# Shaping a minibinder for an SCP2 domain-containing protein

The target, an SCP2 domain-containing protein from an Eisenbacteria bacterium: MGALLRAQAEIRSRFAAESRVRPVSRGAARRRSGRGLMPLGFGTHEWAQALETAINASSEYRNAAASWGVGFNGNLLLAFERGGALEQGLYLLLKLERGRCLAAEFVPGPSRPEAGFTLRAPYPIWREILNGKTLAASAILTGSMRVEGNMIALLKHAGAHRSLIHCVSSLDTRFPGA

The starting binder, 77 residues in three helices: DEEEKEMKKIMKKMKKRMRRILKEAKNYPEPDRKAVYKFLKEVIDEEKKMIKKKRGGKGKEEDEMFEELEEVLEEFE

The target site has a hydrophobic centre made of A137, L141, M151, I152 and L155, with L135 on an adjoining loop. Around it lie the target's polar S138, T142 and N150 and its positively charged K156 and R162. The binder meets this surface with its first two helices and the loop between them. All structures and binding outcomes here are computed predictions rather than measurements.

Each trial alters the baseline, meaning the best design so far. Substitutions are always in the binder, and target residues are marked as such.

## Around target I152

E24 in helix 1 rests against target I152, while E2, K54 and E62 have no steady contacts. What is the net effect of E2H+E24I+K54L+E62D? A net loss in predicted binding. I24 still meets target I152, and in a shifted pose L54 reaches target I11 and R12. The added hydrophobic contact does not explain the loss.

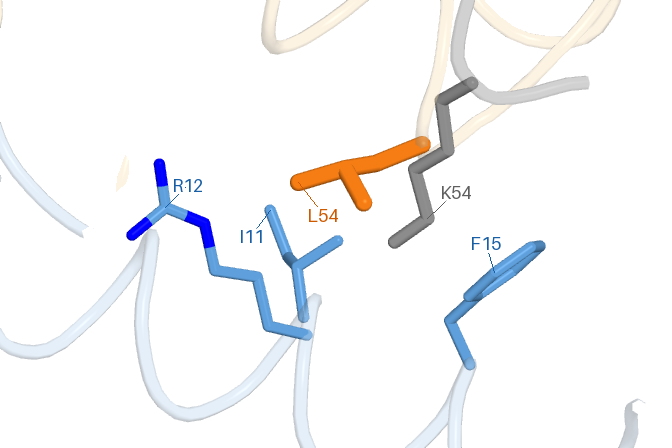
K54L near target I11, R12 and F15, with the old binder laid onto the new pose, the old side chain gray, the new one orange and target residues blue. The close-ups each come from a single predicted structure, whose polar contacts are dashed; a bond that most other predictions lack is treated as absent in the text.

A25 grazes target I152, and the loop residue Y28 lies against it while hydrogen bonding to target N150. Where does A25L+Y28L belong: stronger binder, weaker binder or no change? Much weaker, by prediction. Both leucines touch target I152, but the hydrogen bond is gone, the pose shifts and V36 leaves that isoleucine. Leucine may be a poor stand-in for tyrosine's ring and hydroxyl, or the bulk at 25 may disturb the fit.

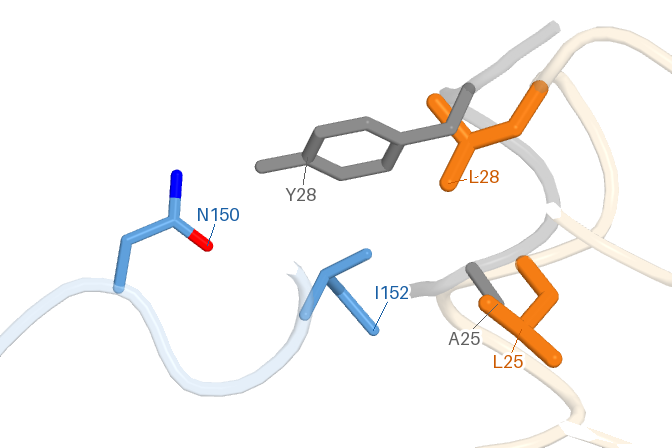
A25L+Y28L beside target N150 and I152.

## The periphery and the surface near target L141

E61 and F66 sit in helix 3, without steady target contacts. How does E61F+F66K affect recognition of the target? Predicted recognition looks essentially the same, so the baseline stays. F61 only brushes target M1, G2 and A3, and the shifted pose lets E42 form a salt bridge with target R162. These helix 3 positions probably contribute little.

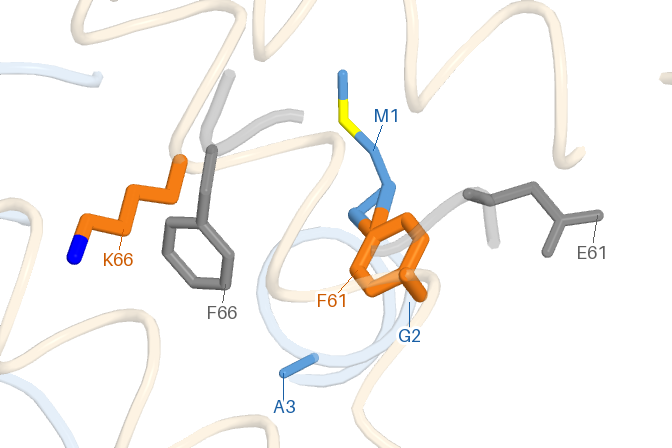
E61F+F66K with target M1, G2 and A3, the old binder laid onto the new pose.

R17 lies against target L141 and G143, E47 hydrogen bonds to target S138, and E3 skims target I11 and R12. Which binds more tightly, E3Q+R17S+E47D or the baseline? Neither; they are predicted to be equivalent, and the baseline stays. S17 touches target L141 and hydrogen bonds to its backbone, while D47 keeps the bond to target S138. The shorter side chains seem to preserve what matters.

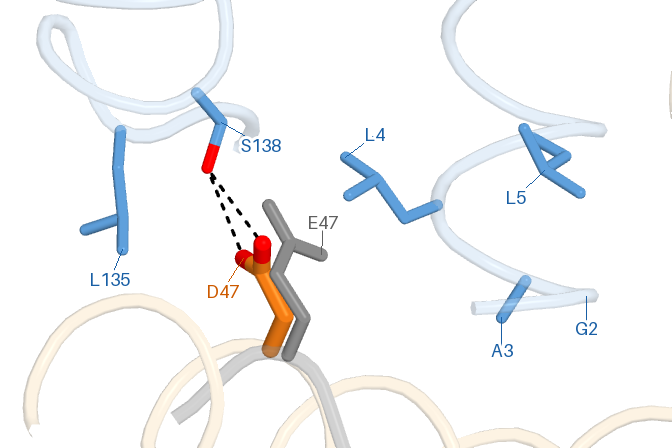
E47D with target L135, S138 and the stretch from G2 to L5.

In helix 1, M7 touches target Q8, R17 meets target L141 and G143, and I21 nestles against target M151 and L155. I51 has no steady partner. Would M7Y+R17Q+I21M+I51Y be preferred? No, the baseline is predicted to bind better. Q17 still meets target L141, but Y7 loses contact and M21 hardly reaches the surface. The pose shifts, and Y28 loses its bond to target N150. Branched isoleucine may seat the helix better than flexible methionine, though no substitution is isolated.

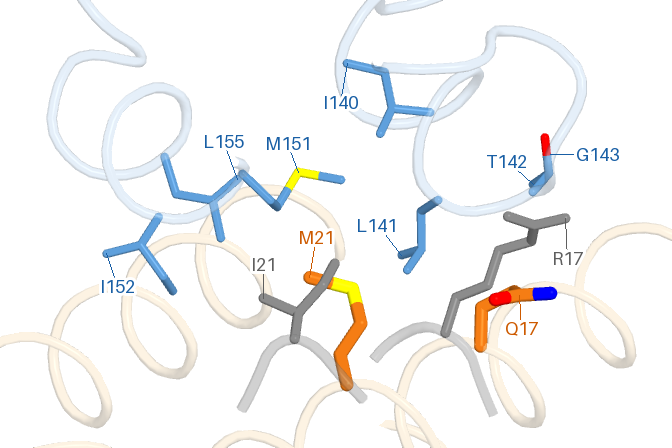
R17Q+I21M near target L141, G143, M151 and L155.

## Target A137 and the charged rim

V43 in helix 2 sits against target A137, and E61 makes no steady contact. What is the net effect of V43R+E61R? A large loss in predicted binding. R43 only grazes target L135, E46 loses its contact with that leucine, and R61 finds no partner. A likely cause is the cost of bringing a charge into a hydrophobic patch.

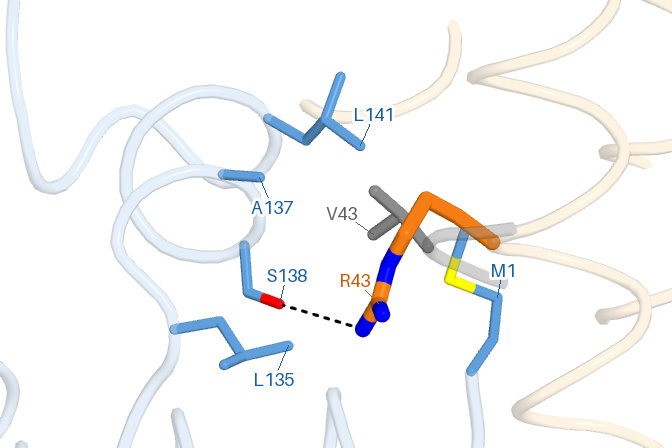
V43R with target L135, A137, S138 and L141.

E24 contacts target I152, and E46 in helix 2 contacts target L135. Does E24M+E46R give a stronger binder, a weaker binder or no change? A weaker one is predicted. M24 touches target I152 and M151, while I21 loses the latter. R46 still meets target L135 but lies close to target R162, so repulsion between like charges may contribute.

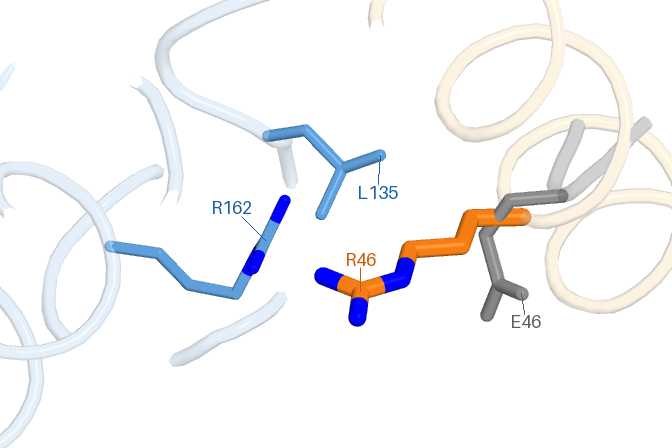
E46R beside target L135 and R162.

D32 in helix 2 forms a salt bridge with target K156. Y28 bonds to target N150, R17 touches target L141 and G143, and E62 has no steady partner. What does R17N+Y28Q+D32Y+E62M do to recognition? Predicted recognition suffers greatly. N17 bonds to the backbone of target L141, and Q28 and Y32 both touch target I152. However, the salt bridge and the bond to target N150 disappear, and V43 leaves target A137. Packing alone apparently cannot replace those polar pairings.

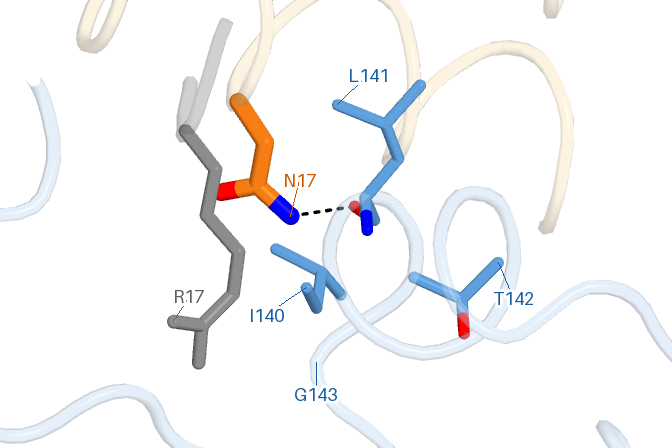
R17N beside target I140, L141, T142 and G143.

R17 rests on target L141 and G143, D32 pairs with target K156, and E46 touches target L135. Which binds more tightly, R17Y+D32S+E46K or the baseline? The baseline, by a wide predicted margin. The variant cannot be placed reliably on the target, so its contacts are unknown. Removing two acids and adding a lysine plausibly suits the positive rim poorly.

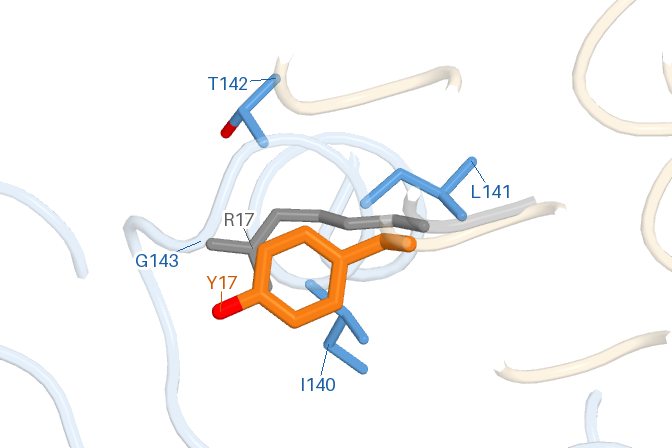
R17Y with target I140, L141, T142 and G143.

## From target L141 to the L135 loop

V43 touches target A137, and R17 touches target L141 and G143. Would R17S+V43W be preferred for engaging the target? Yes, it is predicted to bind better and becomes the baseline. W43 spreads across target A137, S138 and L141 and hydrogen bonds to the serine. S17 bonds to the backbone of target L141, which M18 leaves as the pose shifts. R17S appeared earlier in a neutral combination, so the broad indole ring is the likelier contributor, though it is never tested alone.

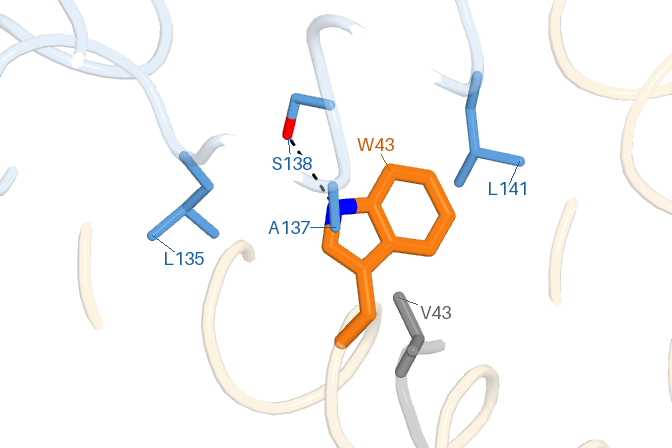
V43W with target L135, A137, S138 and L141.

Alongside those W43 contacts, M50 now touches target L135, I21 meets target M151 and L155, and I10 grazes target T142. What is the net effect of I10Y+I21L+W43M+M50Y? A large loss in predicted binding. L21 keeps the same partners, but M43 lacks the bond to target S138, and Y28 loses its bond to target N150. Y10 reaches target Q8, R12 and T142, and Y50 meets target E10 and R14. Losing the ring at 43 may hurt, or the tyrosines may favor a poorer pose.

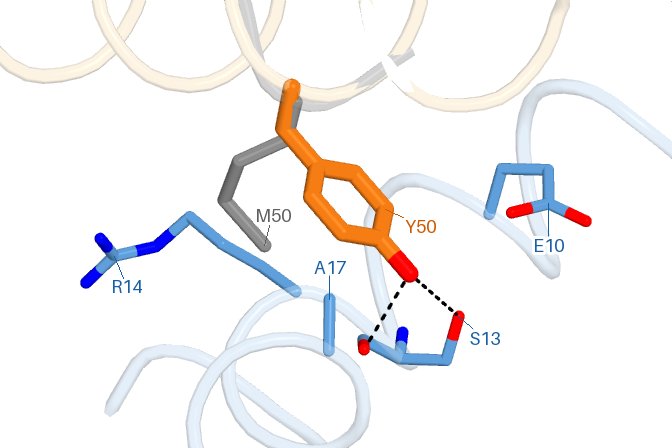
M50Y near target E10, S13, R14 and A17, the old binder laid onto the new pose.

M50 in helix 2 leans on target L135, while I51 and the loop residue K58 lack steady contacts. Is M50L+I51Q+K58L stronger, weaker or unchanged? It is predicted to be stronger and becomes the baseline. L50 keeps target L135, and Q51 and L58 have no steady partners. In the shifted pose, K54 bonds to the backbone of target K133 and M14 gains target S138, although M14 and L40 lose their packing against target L141. The gain may reflect a better fit along the loop, but the contacts do not settle it.

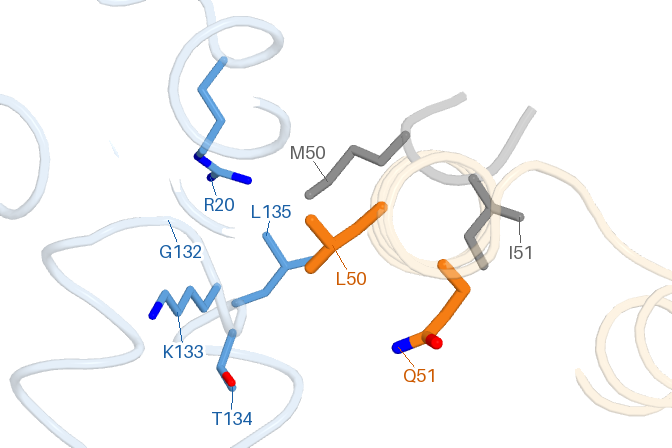
M50L+I51Q near target K133, T134 and L135, the old binder laid onto the new pose.

## The hydrophobic centre

L40 in helix 2 now only brushes target L141, as I10 does target T142. K5 and D45 have no steady contacts. How does K5E+I10A+L40F+D45K affect recognition? Predicted recognition improves, and all four substitutions join the baseline. F40 presses against target L141 and L155, M14 regains target L141, and L50 adds target T134, while W43 loses some packing. The larger ring plausibly fills spare room at the centre, although the other substitutions may contribute.

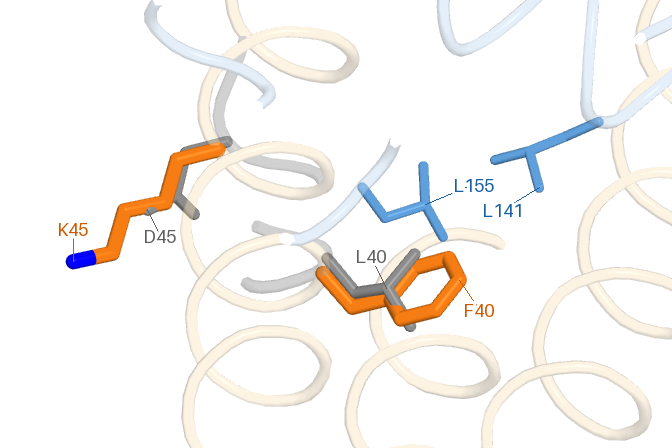
L40F+D45K with target L141 and L155.

W43 now touches target L141 and bonds to target S138, while K26 in helix 1 has no steady partner. Which binds more tightly, K26E+W43F or the baseline? Neither; the predictions look equivalent, and the baseline stays. F43 covers target L135, A137, S138 and L141, but neither it nor E47 bonds to the serine. Broader aromatic packing seems able to offset those hydrogen bonds.

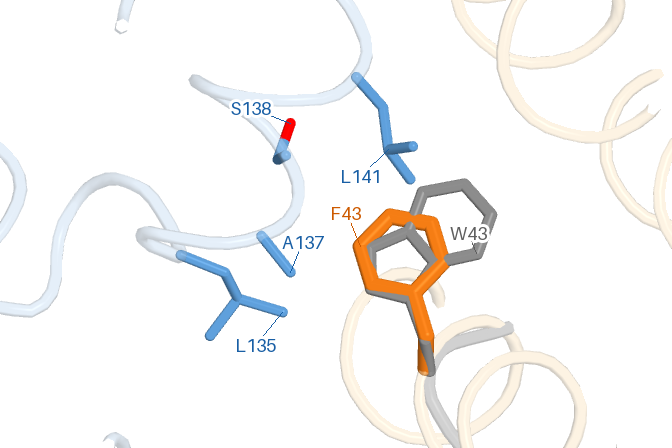
W43F with target L135, A137, S138 and L141.

I21 sits against target M151 and L155, A25 grazes target I152, and E47 bonds to target S138. Would I21E+A25G+E47S be preferred? No, the baseline is predicted to bind far better. The pose shifts, E21 meets target L4 instead, and the bonds from positions 28 and 47 to target N150 and S138 vanish. A carboxylate probably fits the hydrophobic patch badly, and glycine may also loosen helix 1.

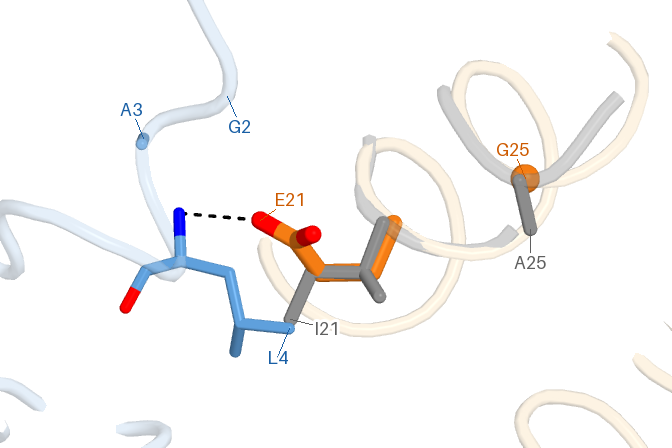
I21E+A25G with target G2, A3 and L4, the old binder laid onto the new pose.

## The whole interface

The best design carries K5E+I10A+R17S+L40F+V43W+D45K+M50L+I51Q+K58L and is predicted to bind far better than the start, with a confidently modelled interface.

Its sequence: DEEEEEMKKAMKKMKKSMRRILKEAKNYPEPDRKAVYKFFKEWIKEEKKLQKKKRGGLGKEEDEMFEELEEVLEEFE

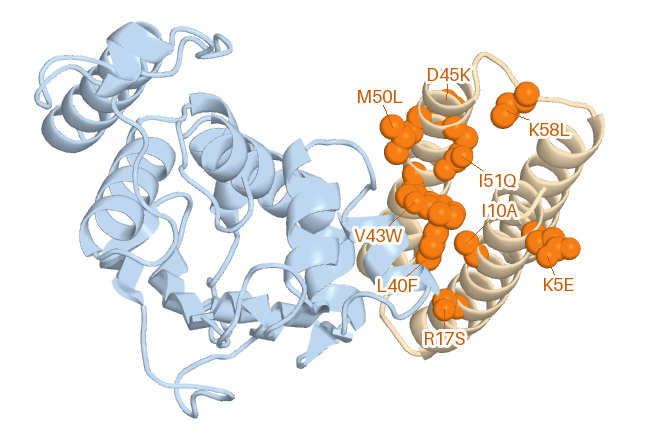
The final complex, with the target pale blue, the binder pale orange and side chains that differ from the start as orange spheres.

Because substitutions always come in groups, preferences at single positions are inferences. The predictions favor a hydrophobic face of M14, I21, V36, F39 and F40 over the target's centre, with an aromatic ring at 43, either tryptophan or phenylalanine. Leucine suits position 50 beside target L135, and a small serine suffices at 17.

Around that face, they favor matched polar partners: Y28 for target N150, and the acids D32 and E46 for target K156 and R162. Every variant that loses the bond to target N150 is predicted to bind worse. The predictions argue against a charge at 21 or 43, a positive residue at 46, and exchanging the polar side chains at 24, 28 or 32 for ones that offer the target only packing.